# Side-chain swaps in a minibinder against a Sulfolobaceae protein

The starting design was a helical minibinder of 84 residues that could not be placed reliably on its target, a conserved protein from Sulfolobaceae. Every structure and binding effect described here was computed, not measured.

Target sequence: MSLIDIMWKLVNYSIPLANDDFETYLTKDGTITEEGLNLWKDAIKAIREAYSKIDKGDKQSSFKLLSQALEKLNSIKSNKPLPPDAKVRFEEVKNNVSKAIELLKS

Starting binder sequence: MTEKERKINRRLDRLLNWAEELERSEYIRDEESQRKIRAGKEYFERGKRILREDPEGIEEFRSERYNRQARILRELIDELFERL

Each candidate made one swap in the binder and was compared with the best design so far, which it replaced only if it ranked higher.

1. Phe81Pro ranked lower than the starting design. Neither version had a dependable position on the target, so contacts cannot explain the result. Proline lacks a backbone hydrogen-bond donor, however, and may have disturbed the binder's fourth helix.

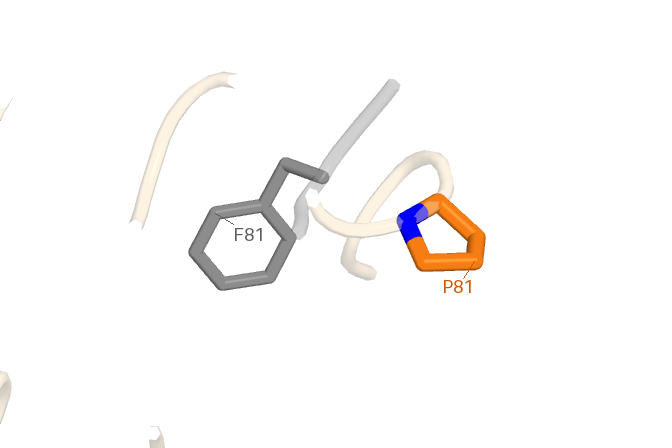
Phe81Pro with the old binder laid onto the new pose, the old side chain gray and the new one orange; target residues, blue in close-ups, are too distant to appear here. Here and below, any dashes link polar atoms that lie close in one sampled model; the text follows the consensus of the predictions, so the two can differ.

2. Arg14Tyr, in the binder's first helix, also ranked lower. Exchanging a long, charged side chain for a bulky aromatic one left the binding mode unresolved, with no trustworthy contacts to interpret.

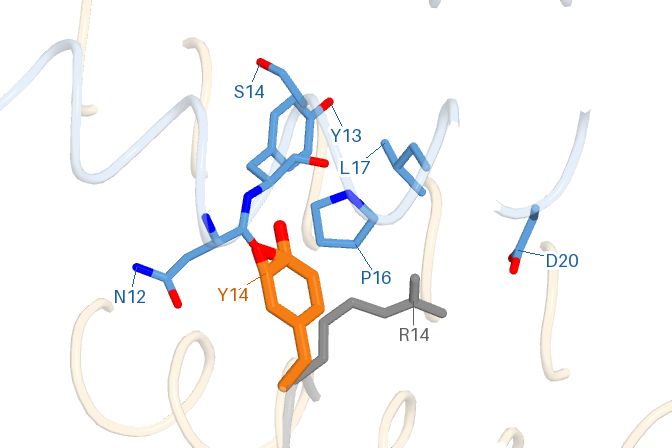
Arg14Tyr with target residues Asn12, Tyr13, Ser14, Pro16, Leu17 and Asp20.

3. Arg14Thr ranked higher and was carried forward. The binder now took a well-defined position, with its Thr14 resting against target Pro16. A compact side chain probably let the helices approach in a way that neither arginine nor tyrosine allowed.

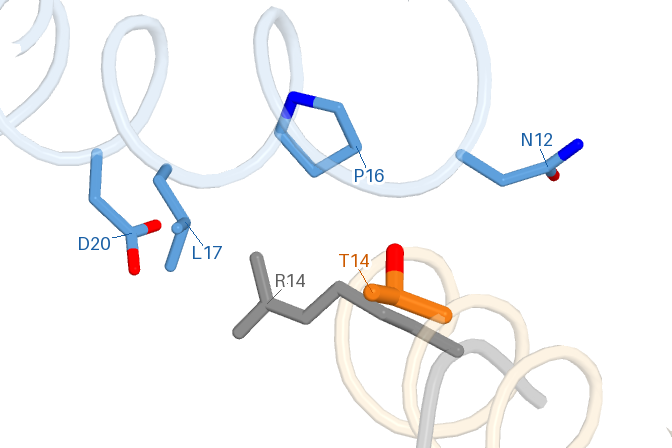
Arg14Thr with target residues Asn12, Pro16, Leu17 and Asp20.

4. Glu21Phe was expected to enhance affinity greatly, and it joined Thr14 in the best design so far. Both the old and new side chains reached from the first helix to target Trp8. A flat, nonpolar ring is a more natural partner for tryptophan than a carboxylate, which is costly to strip of water, and that likely explains the gain.

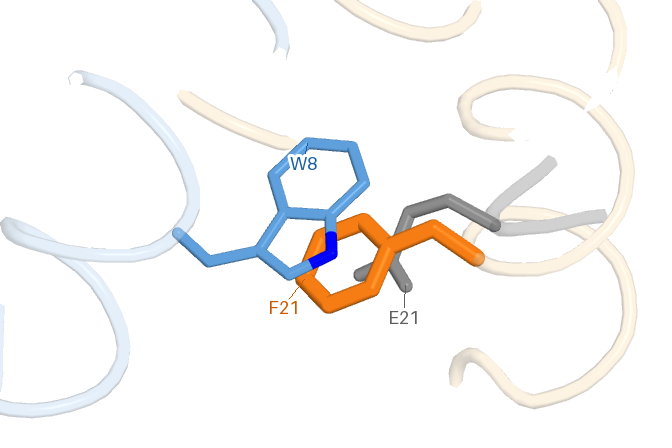
Glu21Phe beside the target's Trp8.

5. Phe21Trp ranked far lower. The new tryptophan still lay against target Trp8, just as phenylalanine had, so the contacts alone do not account for the drop. Its larger double ring may have fitted the available space poorly.

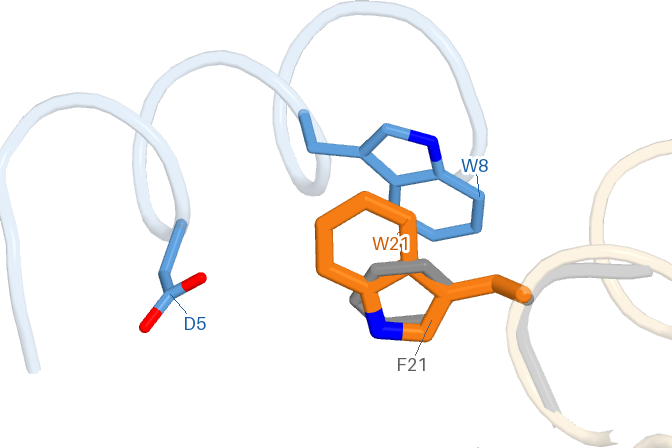
Phe21Trp with the target's Asp5 and Trp8.

6. Trp18Phe was expected to reduce affinity sharply. Trp18, in the binder's first helix, had hydrogen-bonded to the backbone of target Asn12 and leaned on target Tyr13. With phenylalanine, the binder's placement became uncertain. The smaller ring has no NH to donate, so the loss of that bond, of packing surface or of both could be responsible.

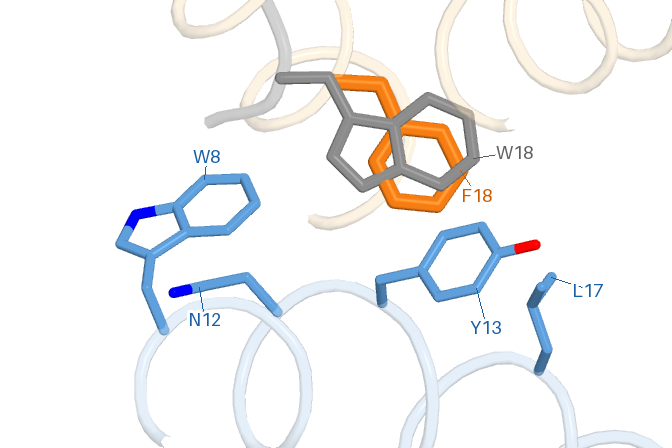
Trp18Phe among target residues Trp8, Asn12, Tyr13 and Leu17.

7. With Phe21Ile, the candidate ranked lower. Isoleucine kept the contact with target Trp8 and also reached Asn12, but the interface shifted elsewhere. Binder Thr14 left target Pro16, and binder Trp18 traded target Tyr13 for Leu17. Binder Arg74 lost its hydrogen bond to target Tyr13, settling against the target's Leu17 and near its like-charged Arg89. Of the residues tried at position 21, phenylalanine seemed to offer the best combination of size, flatness and nonpolar surface.

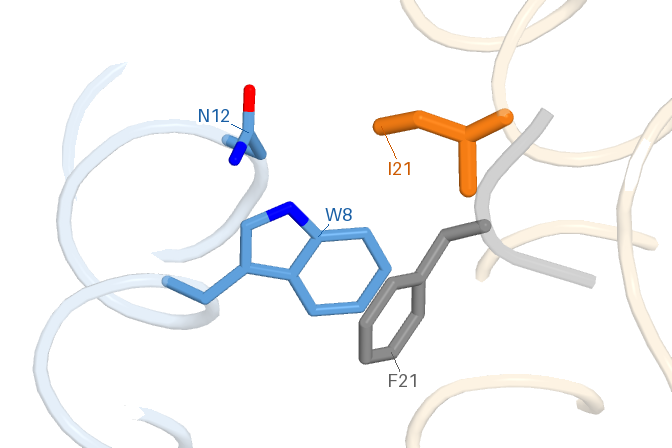
Phe21Ile with the target's Trp8 and Asn12.

8. Ile77Val, in the fourth helix, ranked far lower. Isoleucine had spanned target Trp8 and Tyr13, whereas valine reached only Tyr13, and binder Leu84 also lost touch with target Met1. Valine is just one carbon smaller, which suggests that this spot depends on a very close fit.

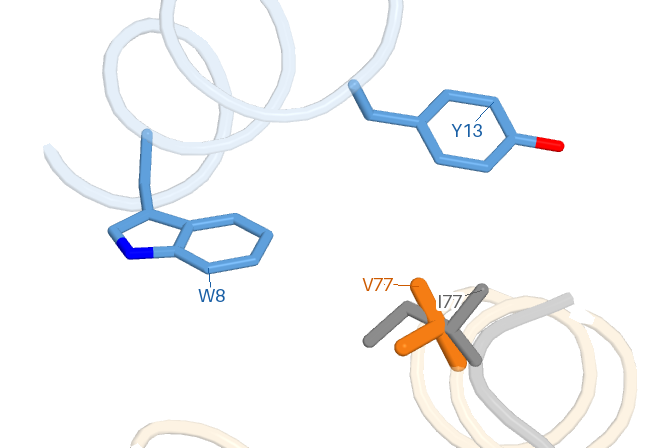
Ile77Val beside the target's Trp8 and Tyr13.

9. Trp18Gly ranked far lower as well. Glycine removed the ring that had bonded to the backbone of target Asn12 and covered target Tyr13, and the binder no longer docked convincingly. Glycine can also loosen a helix, but the similar result with phenylalanine points to a need for tryptophan itself.

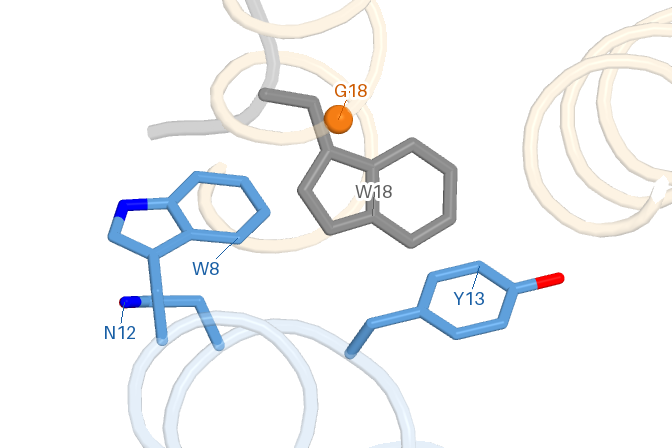
Trp18Gly with target residues Trp8, Asn12 and Tyr13.

10. Phe81Tyr was expected to reduce affinity. Binder Phe81 had nestled among target Trp8, Lys9 and Tyr13. Tyrosine kept Trp8 and Lys9, added the target's Met1 and Asp5, and hydrogen-bonded to the backbone of Asp5 and Lys9. However, it left target Tyr13, which also lost its hydrogen bond with binder Arg74. The new polar contacts apparently did not repay the disruption there.

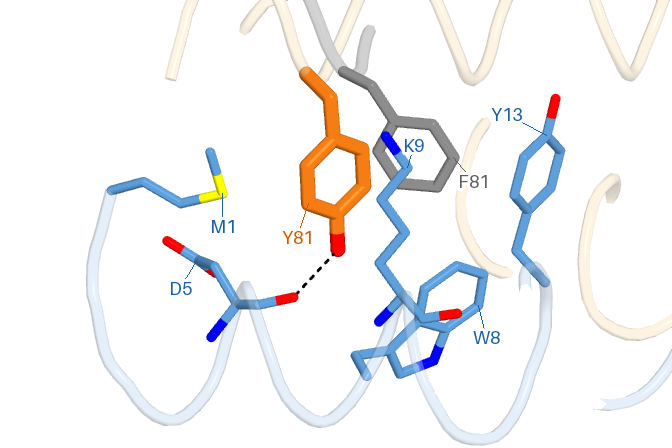
Phe81Tyr among target residues Met1, Asp5, Trp8, Lys9 and Tyr13.

11. The Ile77Lys candidate ranked far lower. With isoleucine's grip on target Trp8 and Tyr13 gone, no reliable arrangement of the complex emerged. A flexible, charged side chain was probably a poor substitute for snug nonpolar packing against those rings.

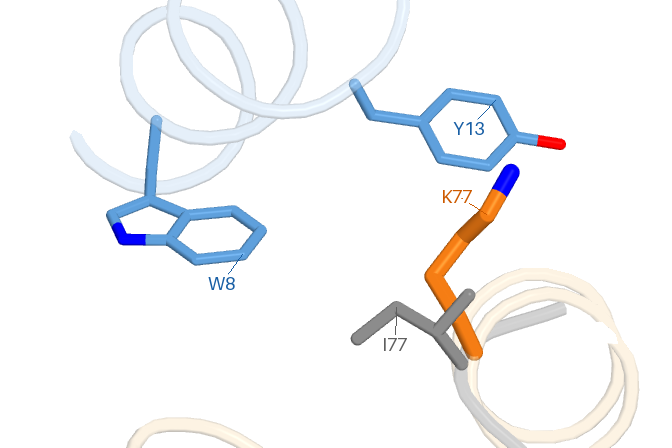
Ile77Lys laid onto the earlier design's pose, with target Trp8 and Tyr13.

12. Arg11Val ranked lower. The arginine, on the binder's first helix, had formed a salt bridge with target Asp20, while valine made no lasting contact with the target. Short and uncharged, it could not replace an ion pair that appears to have been useful.

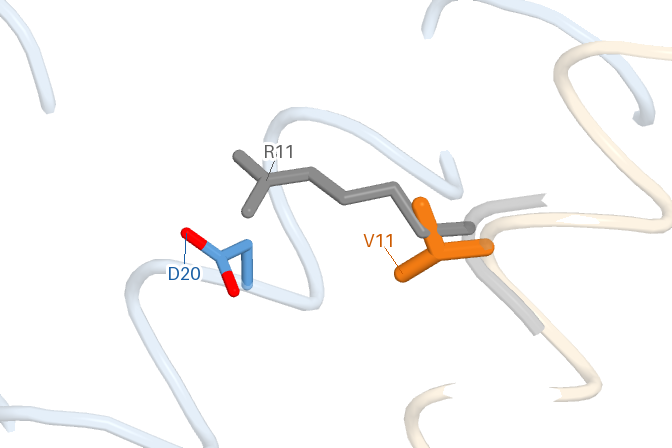
Arg11Val and the target's Asp20.

13. Arg10Ala left the ranking about the same and was not kept. Alanine gave up the first helix's salt bridge to target Glu23 and found no steady partner, while binder Trp18 gained a contact with target Leu17. Either this bridge mattered less than the neighbouring one, or the new packing offset its loss.

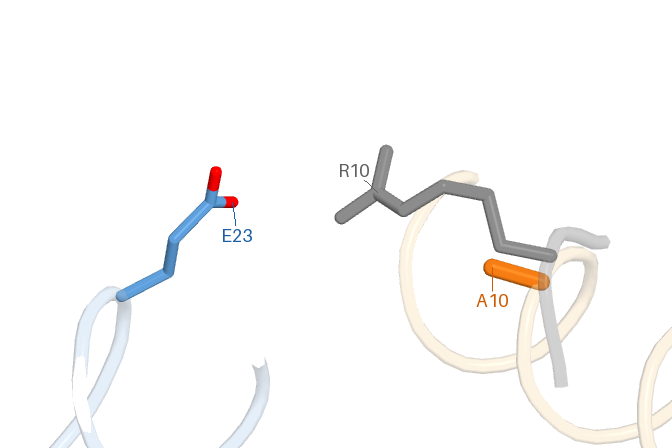
Arg10Ala and the target's Glu23.

14. Leu84Tyr was expected to reduce affinity substantially. Leucine, in the loop at the binder's very end, had touched target Met1 and Asp5, but tyrosine retained only Met1. Binder Arg74 also abandoned its hydrogen bond and packing with target Tyr13 for a contact with target Leu17. The bulkier end residue may have nudged the fourth helix out of place.

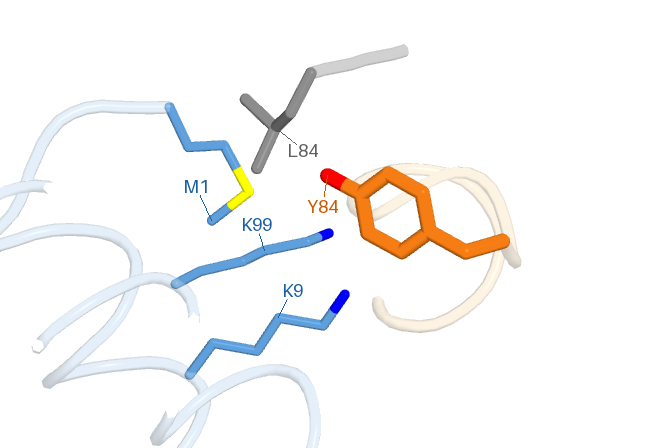
Leu84Tyr with the old binder laid onto the new pose, showing target Met1, Lys9 and Lys99.

15. Phe81Val ranked far lower. Valine still met target Lys9 and Tyr13 but missed Trp8, as did binder Ile77. Binder Arg74 let go of target Tyr13, and both it and binder Trp18 picked up target Leu17. The short, branched side chain likely left too much of the ring's space empty, weakening the fourth helix's modelled hold on Trp8.

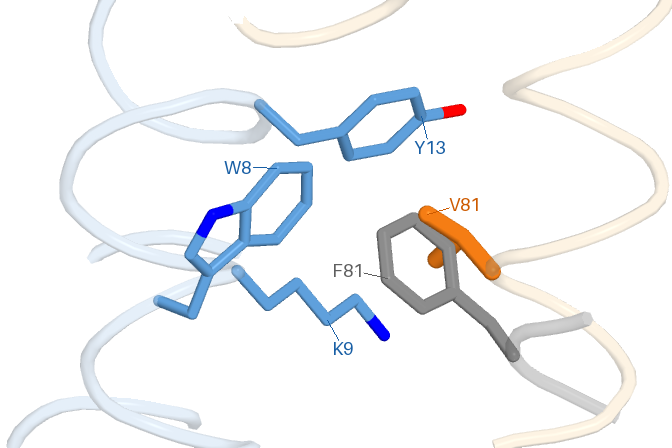
Phe81Val with target residues Trp8, Lys9 and Tyr13.

16. For Arg74Asn, the expectation was reduced affinity. From the fourth helix, arginine had lain along target Tyr13 and hydrogen-bonded to it, whereas asparagine had no consistent target contact. Asparagine can form hydrogen bonds too, but it presumably lacked the reach.

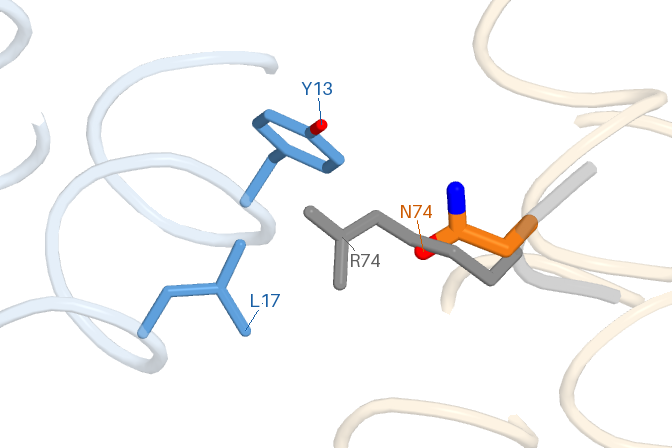
Arg74Asn with the target's Tyr13 and Leu17.

17. Lys7His ranked about level with the best design so far, so lysine stayed. Near the start of the first helix, lysine had only grazed target Thr24, while histidine sat against target Asp20. This peripheral position seemed to contribute little either way.

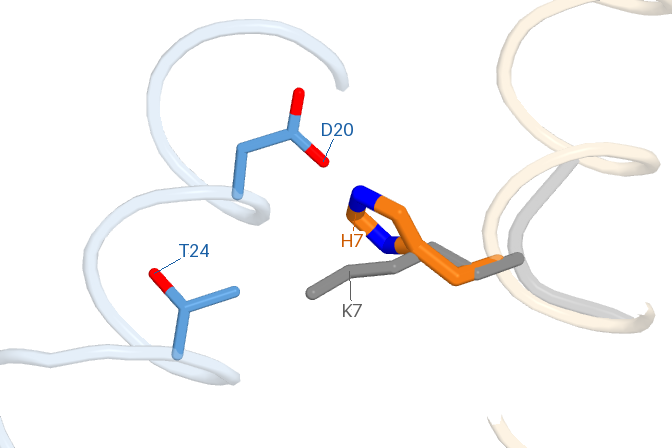
Lys7His with the target's Asp20 and Thr24.

18. Phe81Met ranked lower. Methionine touched the same target residues as phenylalanine: Trp8, Lys9 and Tyr13. Its surroundings nevertheless changed as they had with valine. Binder Ile77 lost target Trp8, binder Arg74 lost target Tyr13, and the binder's Trp18 and Arg74 gained target Leu17. A flexible chain could apparently reach the ring's partners without supporting the same overall fit.

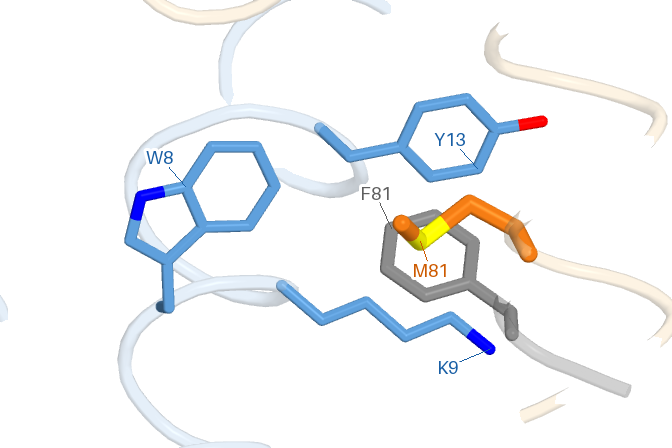
Phe81Met among target residues Trp8, Lys9 and Tyr13.

19. Asp78Ile, in the fourth helix, was expected to leave affinity essentially unchanged and was not adopted. Aspartate had hydrogen-bonded to target Tyr13, which isoleucine merely brushed, and binder Arg74 also lost its bond and packing there. The contacts do not explain why this cost so little, and they caution against blaming earlier drops on the Arg74 hydrogen bond alone.

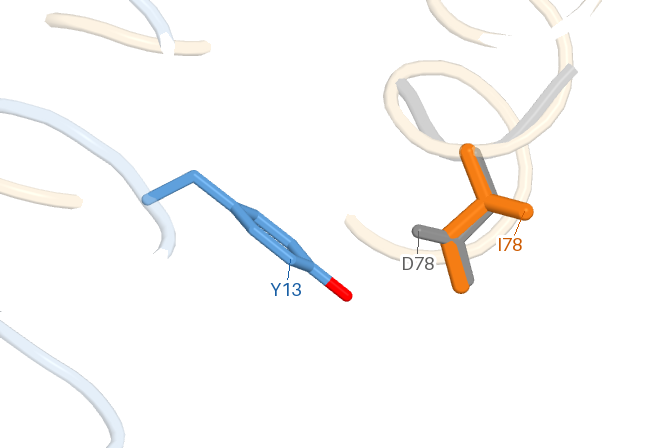
Asp78Ile beside the target's Tyr13.

The best design overall was Arg14Thr + Glu21Phe, from candidate 4. It ranked far higher than the start and had a confidently predicted interface.

Final binder sequence: MTEKERKINRRLDTLLNWAEFLERSEYIRDEESQRKIRAGKEYFERGKRILREDPEGIEEFRSERYNRQARILRELIDELFERL

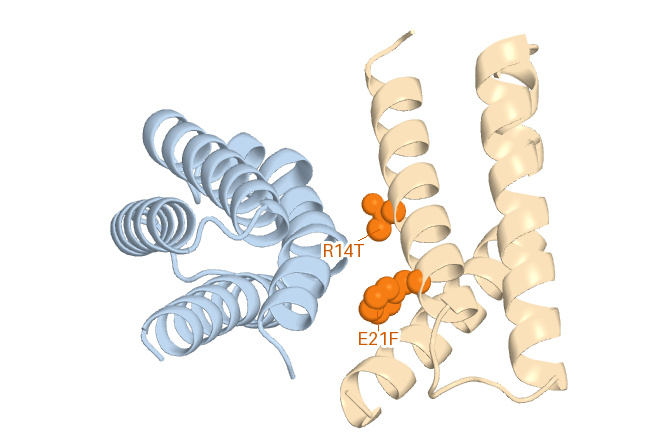
The whole final complex, with the target pale blue, the binder pale orange and the side chains from Arg14Thr + Glu21Phe as orange spheres.

The predictions favor a binder whose first and fourth helices fit closely around the target's Trp8 and Tyr13. On the first helix, that means a compact threonine at 14 against target Pro16, phenylalanine at 21 against target Trp8, and tryptophan at 18 to cover target Tyr13 and bond to the backbone of target Asn12. On the fourth, isoleucine at 77 and phenylalanine at 81 each reach both target rings, and leucine is preferred to tyrosine in the tail at 84.

Around this core, the predictions favor long arginine side chains at binder position 11, paired with target Asp20, and at 74, alongside target Tyr13. Binder positions 7, 10 and 78 each tolerated the one swap tried. The changes to avoid are bulk at 14, charge at 21 or 77, smaller residues at 18, 77 or 81, and departures from phenylalanine at 21 or 81. In these models, a closely matched shape in the core appeared to matter more than additional contacts.